Side-chain replacements in a minibinder against a Herpetosiphon FMN reductase-like protein

How do you grip a surface where greasy patches lie between charges and exposed loop backbone? A binder has to cover the nonpolar parts without leaving polar groups buried and unpaired. That is the problem at this site on an NADPH-dependent FMN reductase-like domain-containing protein from Herpetosiphon. The structures and binding effects here are all model predictions, and experiments could disagree.

Target: MVDVVTLAGSPAPRSTTAVLLEHSKAVLERHSLVVKSMSVRDIPPEELIGQAQFSPAVRHYTQLIRQAGALIVATPIYKDTYAELLRAWLNLLPAGVLRNTLVLPIITGSSARTEAQIYADLAARFRQLGAKHIIPSLFAAEQQIQLTATKSQPRIHRHLEERLGLALDTIAQQLGVLPLAAVA

Starting binder, with three helices and a loop between the second and third: SRRFRRLLRRLKRRLRRAKSEGRKQLVKELIVAAGFRYDGDPDLPFEMSGIDDFVETILRRYDDD

Predicted starting complex, target first:
Amino acid sequence: MVDVVTLAGSPAPRSTTAVLLEHSKAVLERHSLVVKSMSVRDIPPEELIGQAQFSPAVRHYTQLIRQAGALIVATPIYKDTYAELLRAWLNLLPAGVLRNTLVLPIITGSSARTEAQIYADLAARFRQLGAKHIIPSLFAAEQQIQLTATKSQPRIHRHLEERLGLALDTIAQQLGVLPLAAVA
Amino acid sequence: SRRFRRLLRRLKRRLRRAKSEGRKQLVKELIVAAGFRYDGDPDLPFEMSGIDDFVETILRRYDDD
Repeated sequence: MVDVVTLAGSPAPRSTTAVLLEHSKAVLERHSLVVKSMSVRDIPPEELIGQAQFSPAVRHYTQLIRQAGALIVATPIYKDTYAELLRAWLNLLPAGVLRNTLVLPIITGSSARTEAQIYADLAARFRQLGAKHIIPSLFAAEQQIQLTATKSQPRIHRHLEERLGLALDTIAQQLGVLPLAAVA
Repeated sequence: SRRFRRLLRRLKRRLRRAKSEGRKQLVKELIVAAGFRYDGDPDLPFEMSGIDDFVETILRRYDDD
């Protein structure tokens, strides 16, 4: 029922991660994939503080992830690592939840300087959750993303959009859908 | 709201007691998320340039005990 789940790792609702994931959802839906969006903000802060692994919210999101063939996780860089709220959110998931799930990490920030370290840390966490197939992360420069679109300026710079499109085509292909370019 | 003020008091205590950079950052991110979830006030600053600035704004706004 659900083909892809996206997870926004930013504490703020208007963020570069949200822009990228909204775009990714639209692209994947053009491939007729069912996409469900999640955010670290969807779990009440009281439950994250208390590590409420058995809450109805945690059970719901765990079930969505188990149904999906792919998970796209987007995070900003804070203090040379991925968002701590995302780390806390991932700690609520049961062991093995990603054993049948293709994972694409998206990392956004002002510089790619620390991307390799952040990818390694995220990949290690995803492997602890059972992931066997993790796509090399996409780095998205904040300078290439606008939080609001205008008539003359799309939210995502063309060069970044093309790179993201290639990663999304990989996901669609792994889920058994032909890339749009191949159909032409 | 009374629920939000109680949550902020807990988060302020945790921020004061945090011993590592990672734990401090987690509490700051929780304050931001809580502000957007429970306050919803359009007068709050909404800029991506400074999580610390947004945290300070929220904490100062509700600082009257």

1. The first mutant combines L7I, L30M and I51L. Binder L7, in helix 1, rests against target P45 and E46, L30 in helix 2 contacts target P45, L48 and L85, and I51 in helix 3 has no regular partner. With these replacements, binding is expected to fall sharply relative to the start. No reliable bound structure emerges. All three stay hydrophobic, so shape may be the trouble.

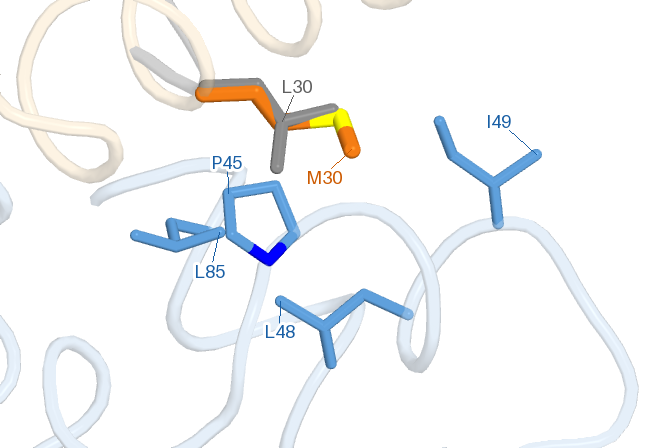
L30M near target P45, L48, I49 and L85, with the old side chain gray, the new one orange and target residues blue. These views use one predicted model apiece and draw its polar contacts as dashes; only those that persist from model to model count as bonds in the text.

2. Next come Q25H and E29R in helix 2. Q25 touches target E84, while E29 lies among target P11, Y78, A83, E84 and L85 and hydrogen-bonds to the backbone of the last two. Should both be made, predicted recognition deteriorates greatly. H25 shifts to target T81, and R29 keeps only P11 and L85, losing the hydrogen bonds. A carboxylate can accept bonds from backbone NH groups and arginine's side chain cannot, which probably contributes.

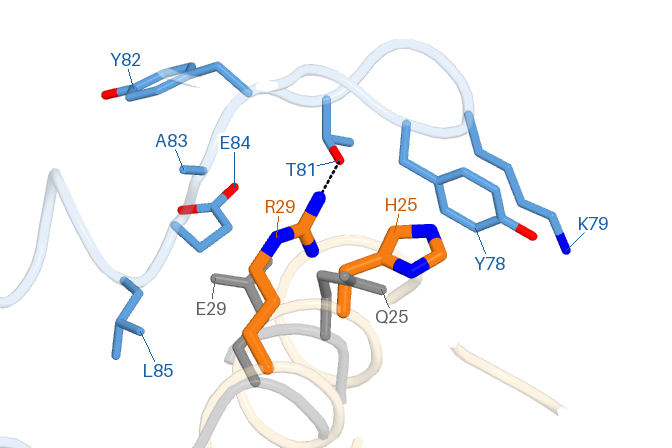
E29R and Q25H beside target Y78, T81, A83, E84 and L85.

3. Q25L and L26Q swap two neighbors, of which Q25 meets target E84 and L26 meets E84 and L85. The swap makes predicted binding much weaker, and the binder's placement becomes uncertain. The composition is unchanged, but an amide now faces the target's leucine, a plausible mismatch.

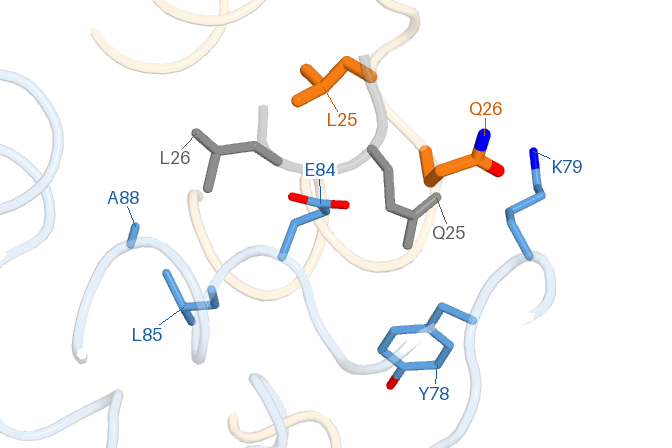
Q25L and L26Q overlaid on the earlier pose, near target E84, L85 and A88.

4. This mutant carries L11N, Q25D, E29L and F36Y. Binder L11 covers target I49, F36 lies against target A12 and P13, and Q25 and E29 both meet target E84. Binding is expected to drop far below that of the start, with no dependable docking. Leucine cannot supply E29's side-chain hydrogen bonds, and D25 may repel E84, though four changes leave the cause open.

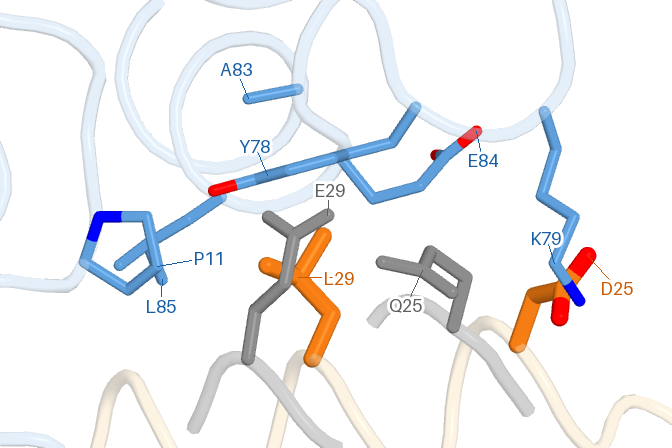
E29L and Q25D overlaid on the earlier pose, near target P11, Y78, E84 and L85.

5. A33D in helix 2 is paired with F46Y in the loop. A33 only grazes target P11, R41 and L85, and F46 grazes target R14. With both in place, predicted recognition improves, making this the best design so far. D33 forms a salt bridge and a backbone hydrogen bond with target R41 and touches target P45. Y46 reaches target A12, R14, S15 and L147, bonding to the backbone of R14 and S15. Either could explain the gain.

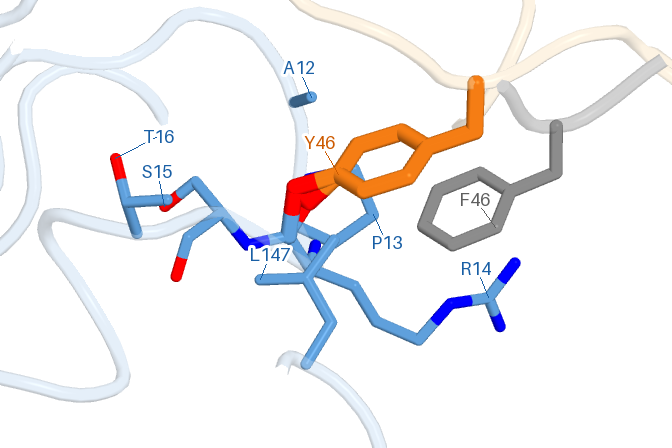
F46Y among target A12, R14, S15 and L147.

6. On that background come R3Q, R10A and R37N. Binder R3 forms a salt bridge with target E46, R10 leans on target I49, and R37 bonds to the backbone of target R41, despite their like charges, while touching target P44 and P45. The set makes predicted binding far weaker and leaves no credible complex. Shorter, neutral residues presumably give up both the ion pair and arginine's reach.

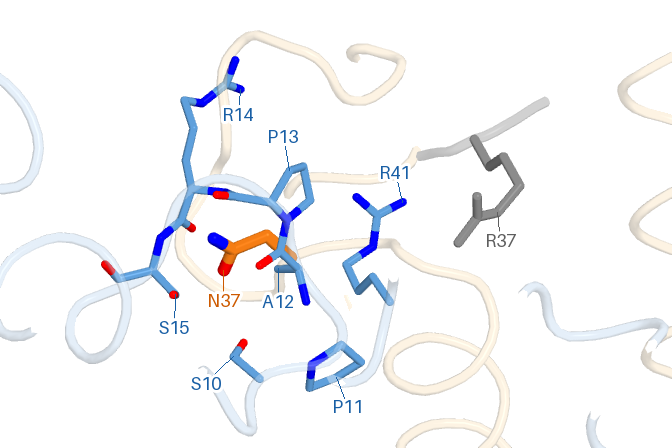
R37N overlaid on the earlier pose, near target A12, P13 and R41.

7. L7K, F36N and M48K alter three nonpolar contacts: L7 with target P45 and E46, F36 with target A12 and P13, and the loop's M48 with target P76 and Y78. Binding is expected to decline steeply relative to the best design so far, and no clear binding mode remains. The cost of stripping water from polar groups on these surfaces is a likely reason.

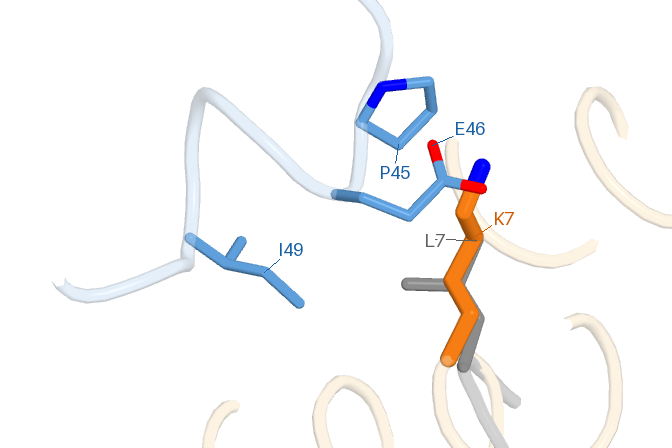
L7K overlaid on the earlier pose, near target P45, E46 and I49.

8. Now take R10K, L30V and D33P. R10 touches target I49, L30 sits against target P45 and L48, and D33 pairs with target R41. Should these be made, predicted recognition deteriorates badly, with no trustworthy pose. Proline removes the acid and may kink helix 2, while valine may fall short of the patch that leucine reaches.

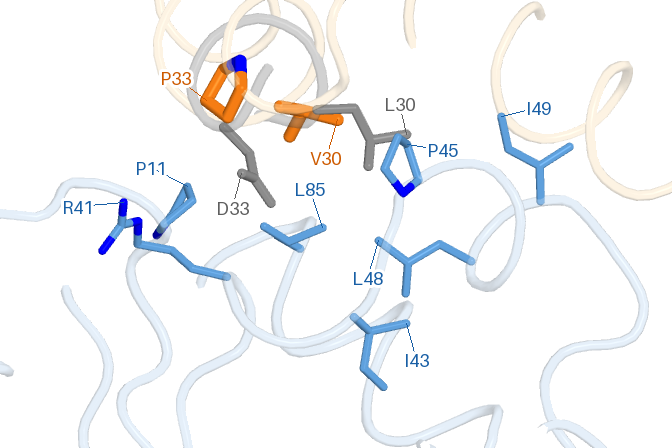
L30V and D33P near target R41, P45, L48 and L85.

9. Y46F restores the original loop residue, alongside I51L and L59I in helix 3. Y46 holds target A12, R14, S15 and L147, I51 only brushes target Y78, and L59 has no lasting target contact. Together they make predicted binding stronger, and this becomes the best design so far. F46 contacts target P11 and A12 and bonds backbone to backbone with target R14. L51 settles against Y78, while I59 stays off the interface. Binder D43 gains a salt bridge to target R14 and binder P45 reaches L147, although E29 loses Y78. A better-seated loop may be responsible. The first mutant also had I51L, so that replacement cannot guarantee a gain.

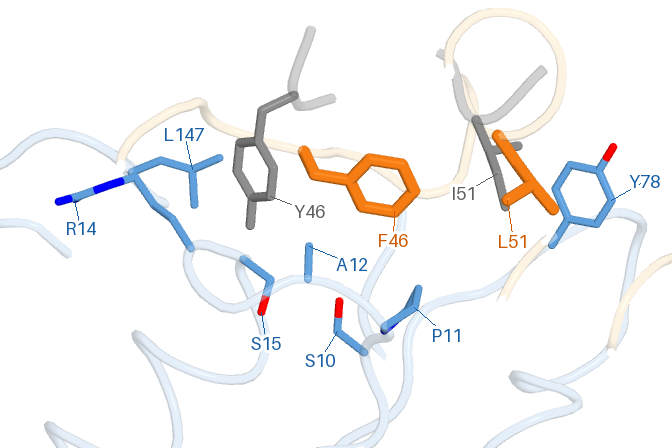
Y46F and I51L near target P11, A12, R14 and Y78.

10. The next replacements are L26D, L44M and M48Q. L26 contacts target E84, L85 and A88, L44 skims target R14, and M48 nestles among target P11, P76, I77 and Y78. Binding is expected to decrease greatly, and the complex is no longer well defined. D26 would put an acid beside E84, and Q48 an amide in a largely nonpolar hollow, so either could be costly.

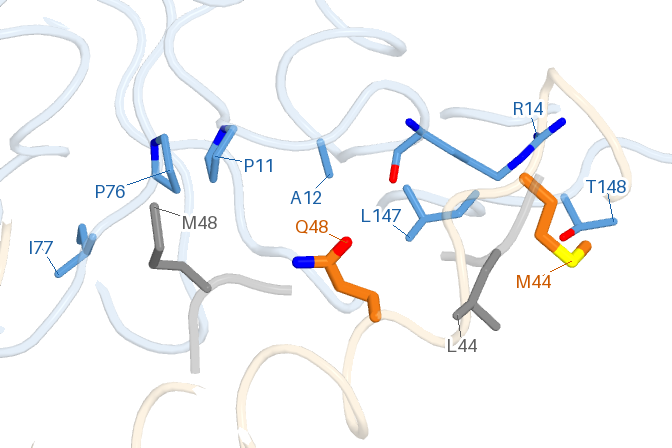
M48Q and L44M overlaid on the earlier pose, near target P11, R14, P76 and I77.

11. L30F and F36V both lie in helix 2, where L30 meets target P45 and L48 and F36 covers target A12 and P13. With these made, predicted recognition worsens markedly and no convincing arrangement is found. The ring may crowd position 30, while valine may leave a gap at 36.

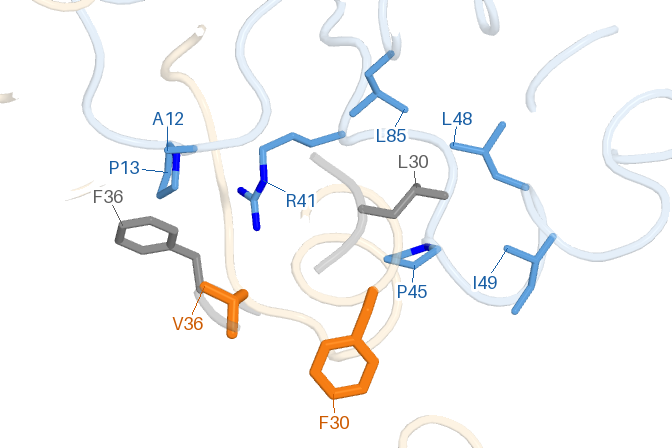
L30F and F36V overlaid on the earlier pose, near target A12, P13, P45 and L48.

12. L30Y, V32F and L51K change the residues facing target P45 and L48, target P11, and target Y78, respectively. They make predicted binding much weaker, leaving the binder without a reliable position. Two added rings could hold helix 2 off the surface, and lysine may suit Y78 less well than leucine does.

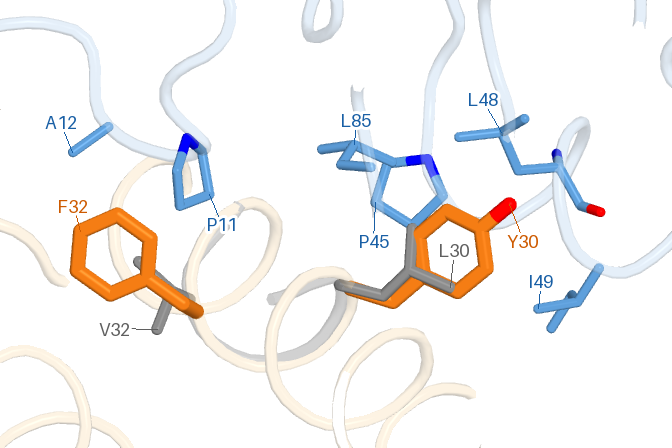
L30Y and V32F overlaid on the earlier pose, near target P11, P45, L48 and L85.

13. This mutant has Q25N, D33E and F46A. Q25 now touches target Y78 and E84, D33 pairs with target R41, and F46 covers target P11 and A12. Binding is expected to fall well below that of the best design so far, with the docking unresolved. Alanine removes a whole ring from the interface. The other two keep their chemistry but change length, which may misplace their polar ends.

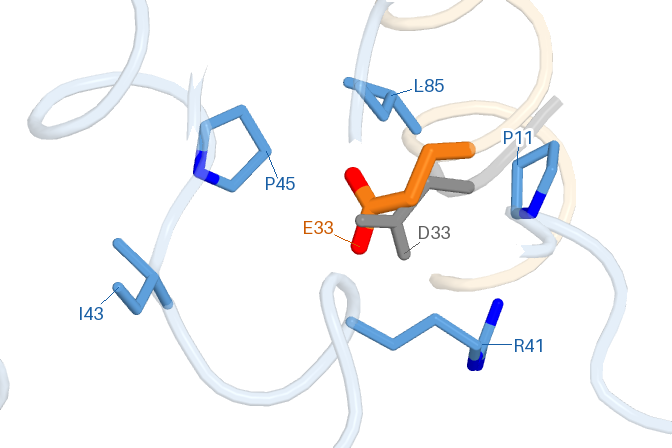
D33E near target P11, R41 and P45.

14. Here R10H, E21D, L26F and G35Y come together. R10 touches target I49, L26 contacts target E84, L85 and A88, and neither E21 nor G35 has a consistent partner. Should all four be made, predicted recognition improves, giving a new best design so far. F26 keeps the same partners, H10 only grazes I49, and D21 and Y35 stay clear of the target. Binder S49 gains a hydrogen bond to target E142, while binder L7 loses target P45 and binder R14 loses a bond to the I49 backbone. F26 may fill its patch better, but the contacts do not clearly explain the gain.

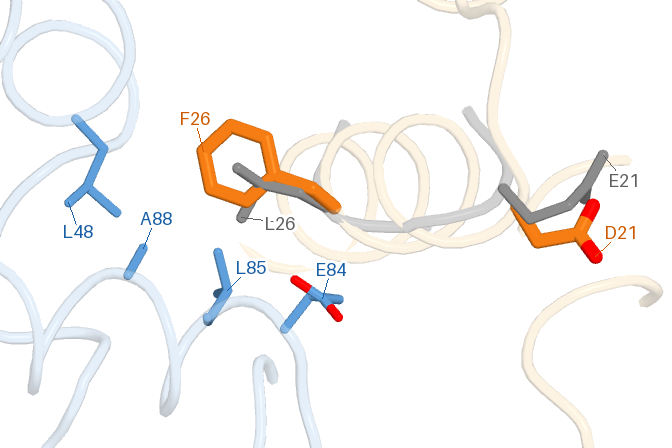
L26F and E21D, with target L48, E84, L85 and A88.

15. F46Y, E47Q, M48F and L51E rework the loop and the start of helix 3. F46 contacts target P11, A12 and R14, and E47 hydrogen-bonds to target T16 near the like-charged E142. M48 touches target P11, P76, I77, Y78 and A83, and L51 rests on Y78. The combination makes predicted binding weaker. Y46 keeps phenylalanine's contacts, but Q47 trades T16 and E142 for target L147, F48 loses A83, and E51 leaves Y78. Binder Q25 and K28 also lose hydrogen bonds to the target's Y82 backbone and Y78. Loosening around Y78 seems the likeliest cause.

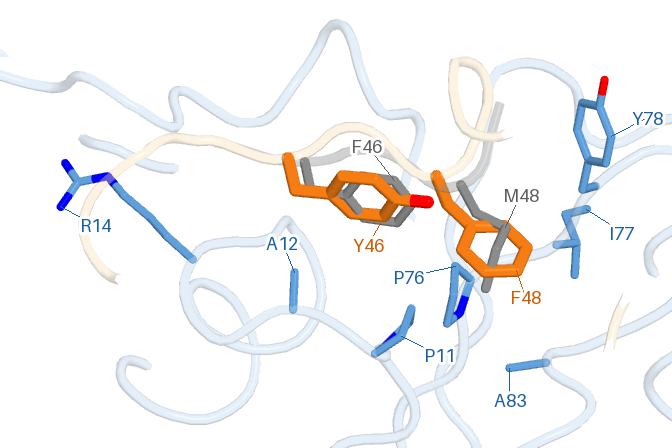
M48F and F46Y near target P11, A12, P76, I77 and Y78.

The best design overall is mutant 14, which carries R10H, E21D, L26F, A33D, G35Y, I51L and L59I. It is predicted to bind far better than the start, with a confidently modelled interface.

Final sequence: SRRFRRLLRHLKRRLRRAKSDGRKQFVKELIVDAYFRYDGDPDLPFEMSGLDDFVETIIRRYDDD

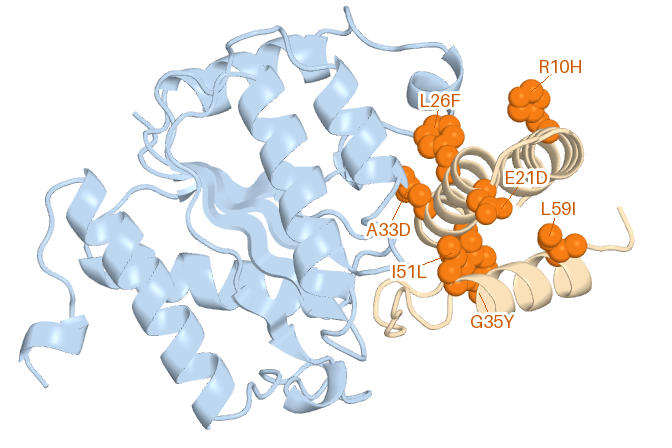
The final complex, with the target pale blue, the binder pale orange and side chains that differ from the start as orange spheres.

So what does this target want? No replacement was tested alone, so these preferences are inferences. In helix 2, the predictions favor glutamate at 29 for the target's E84 and L85 backbone, aspartate at 33 for target R41, and glutamine at 25. Around those, they favor leucine or phenylalanine at 26, leucine at 30, valine at 32 and phenylalanine at 36. Every mutant that changes 30 or 36 fares badly, even with similar side chains.

In the loop and helix 3, they favor an aromatic ring at 46, glutamate at 47 for target T16, methionine at 48 against target P76 to Y78, and leucine at 51 on Y78. R3, L7, L11 and R37 hold the target's P44 to I49 stretch and look worth keeping. The predictions argue against polar residues at 26 and 48, charges at 51, proline at 33, extra bulk at 30 and removing the acid at 29.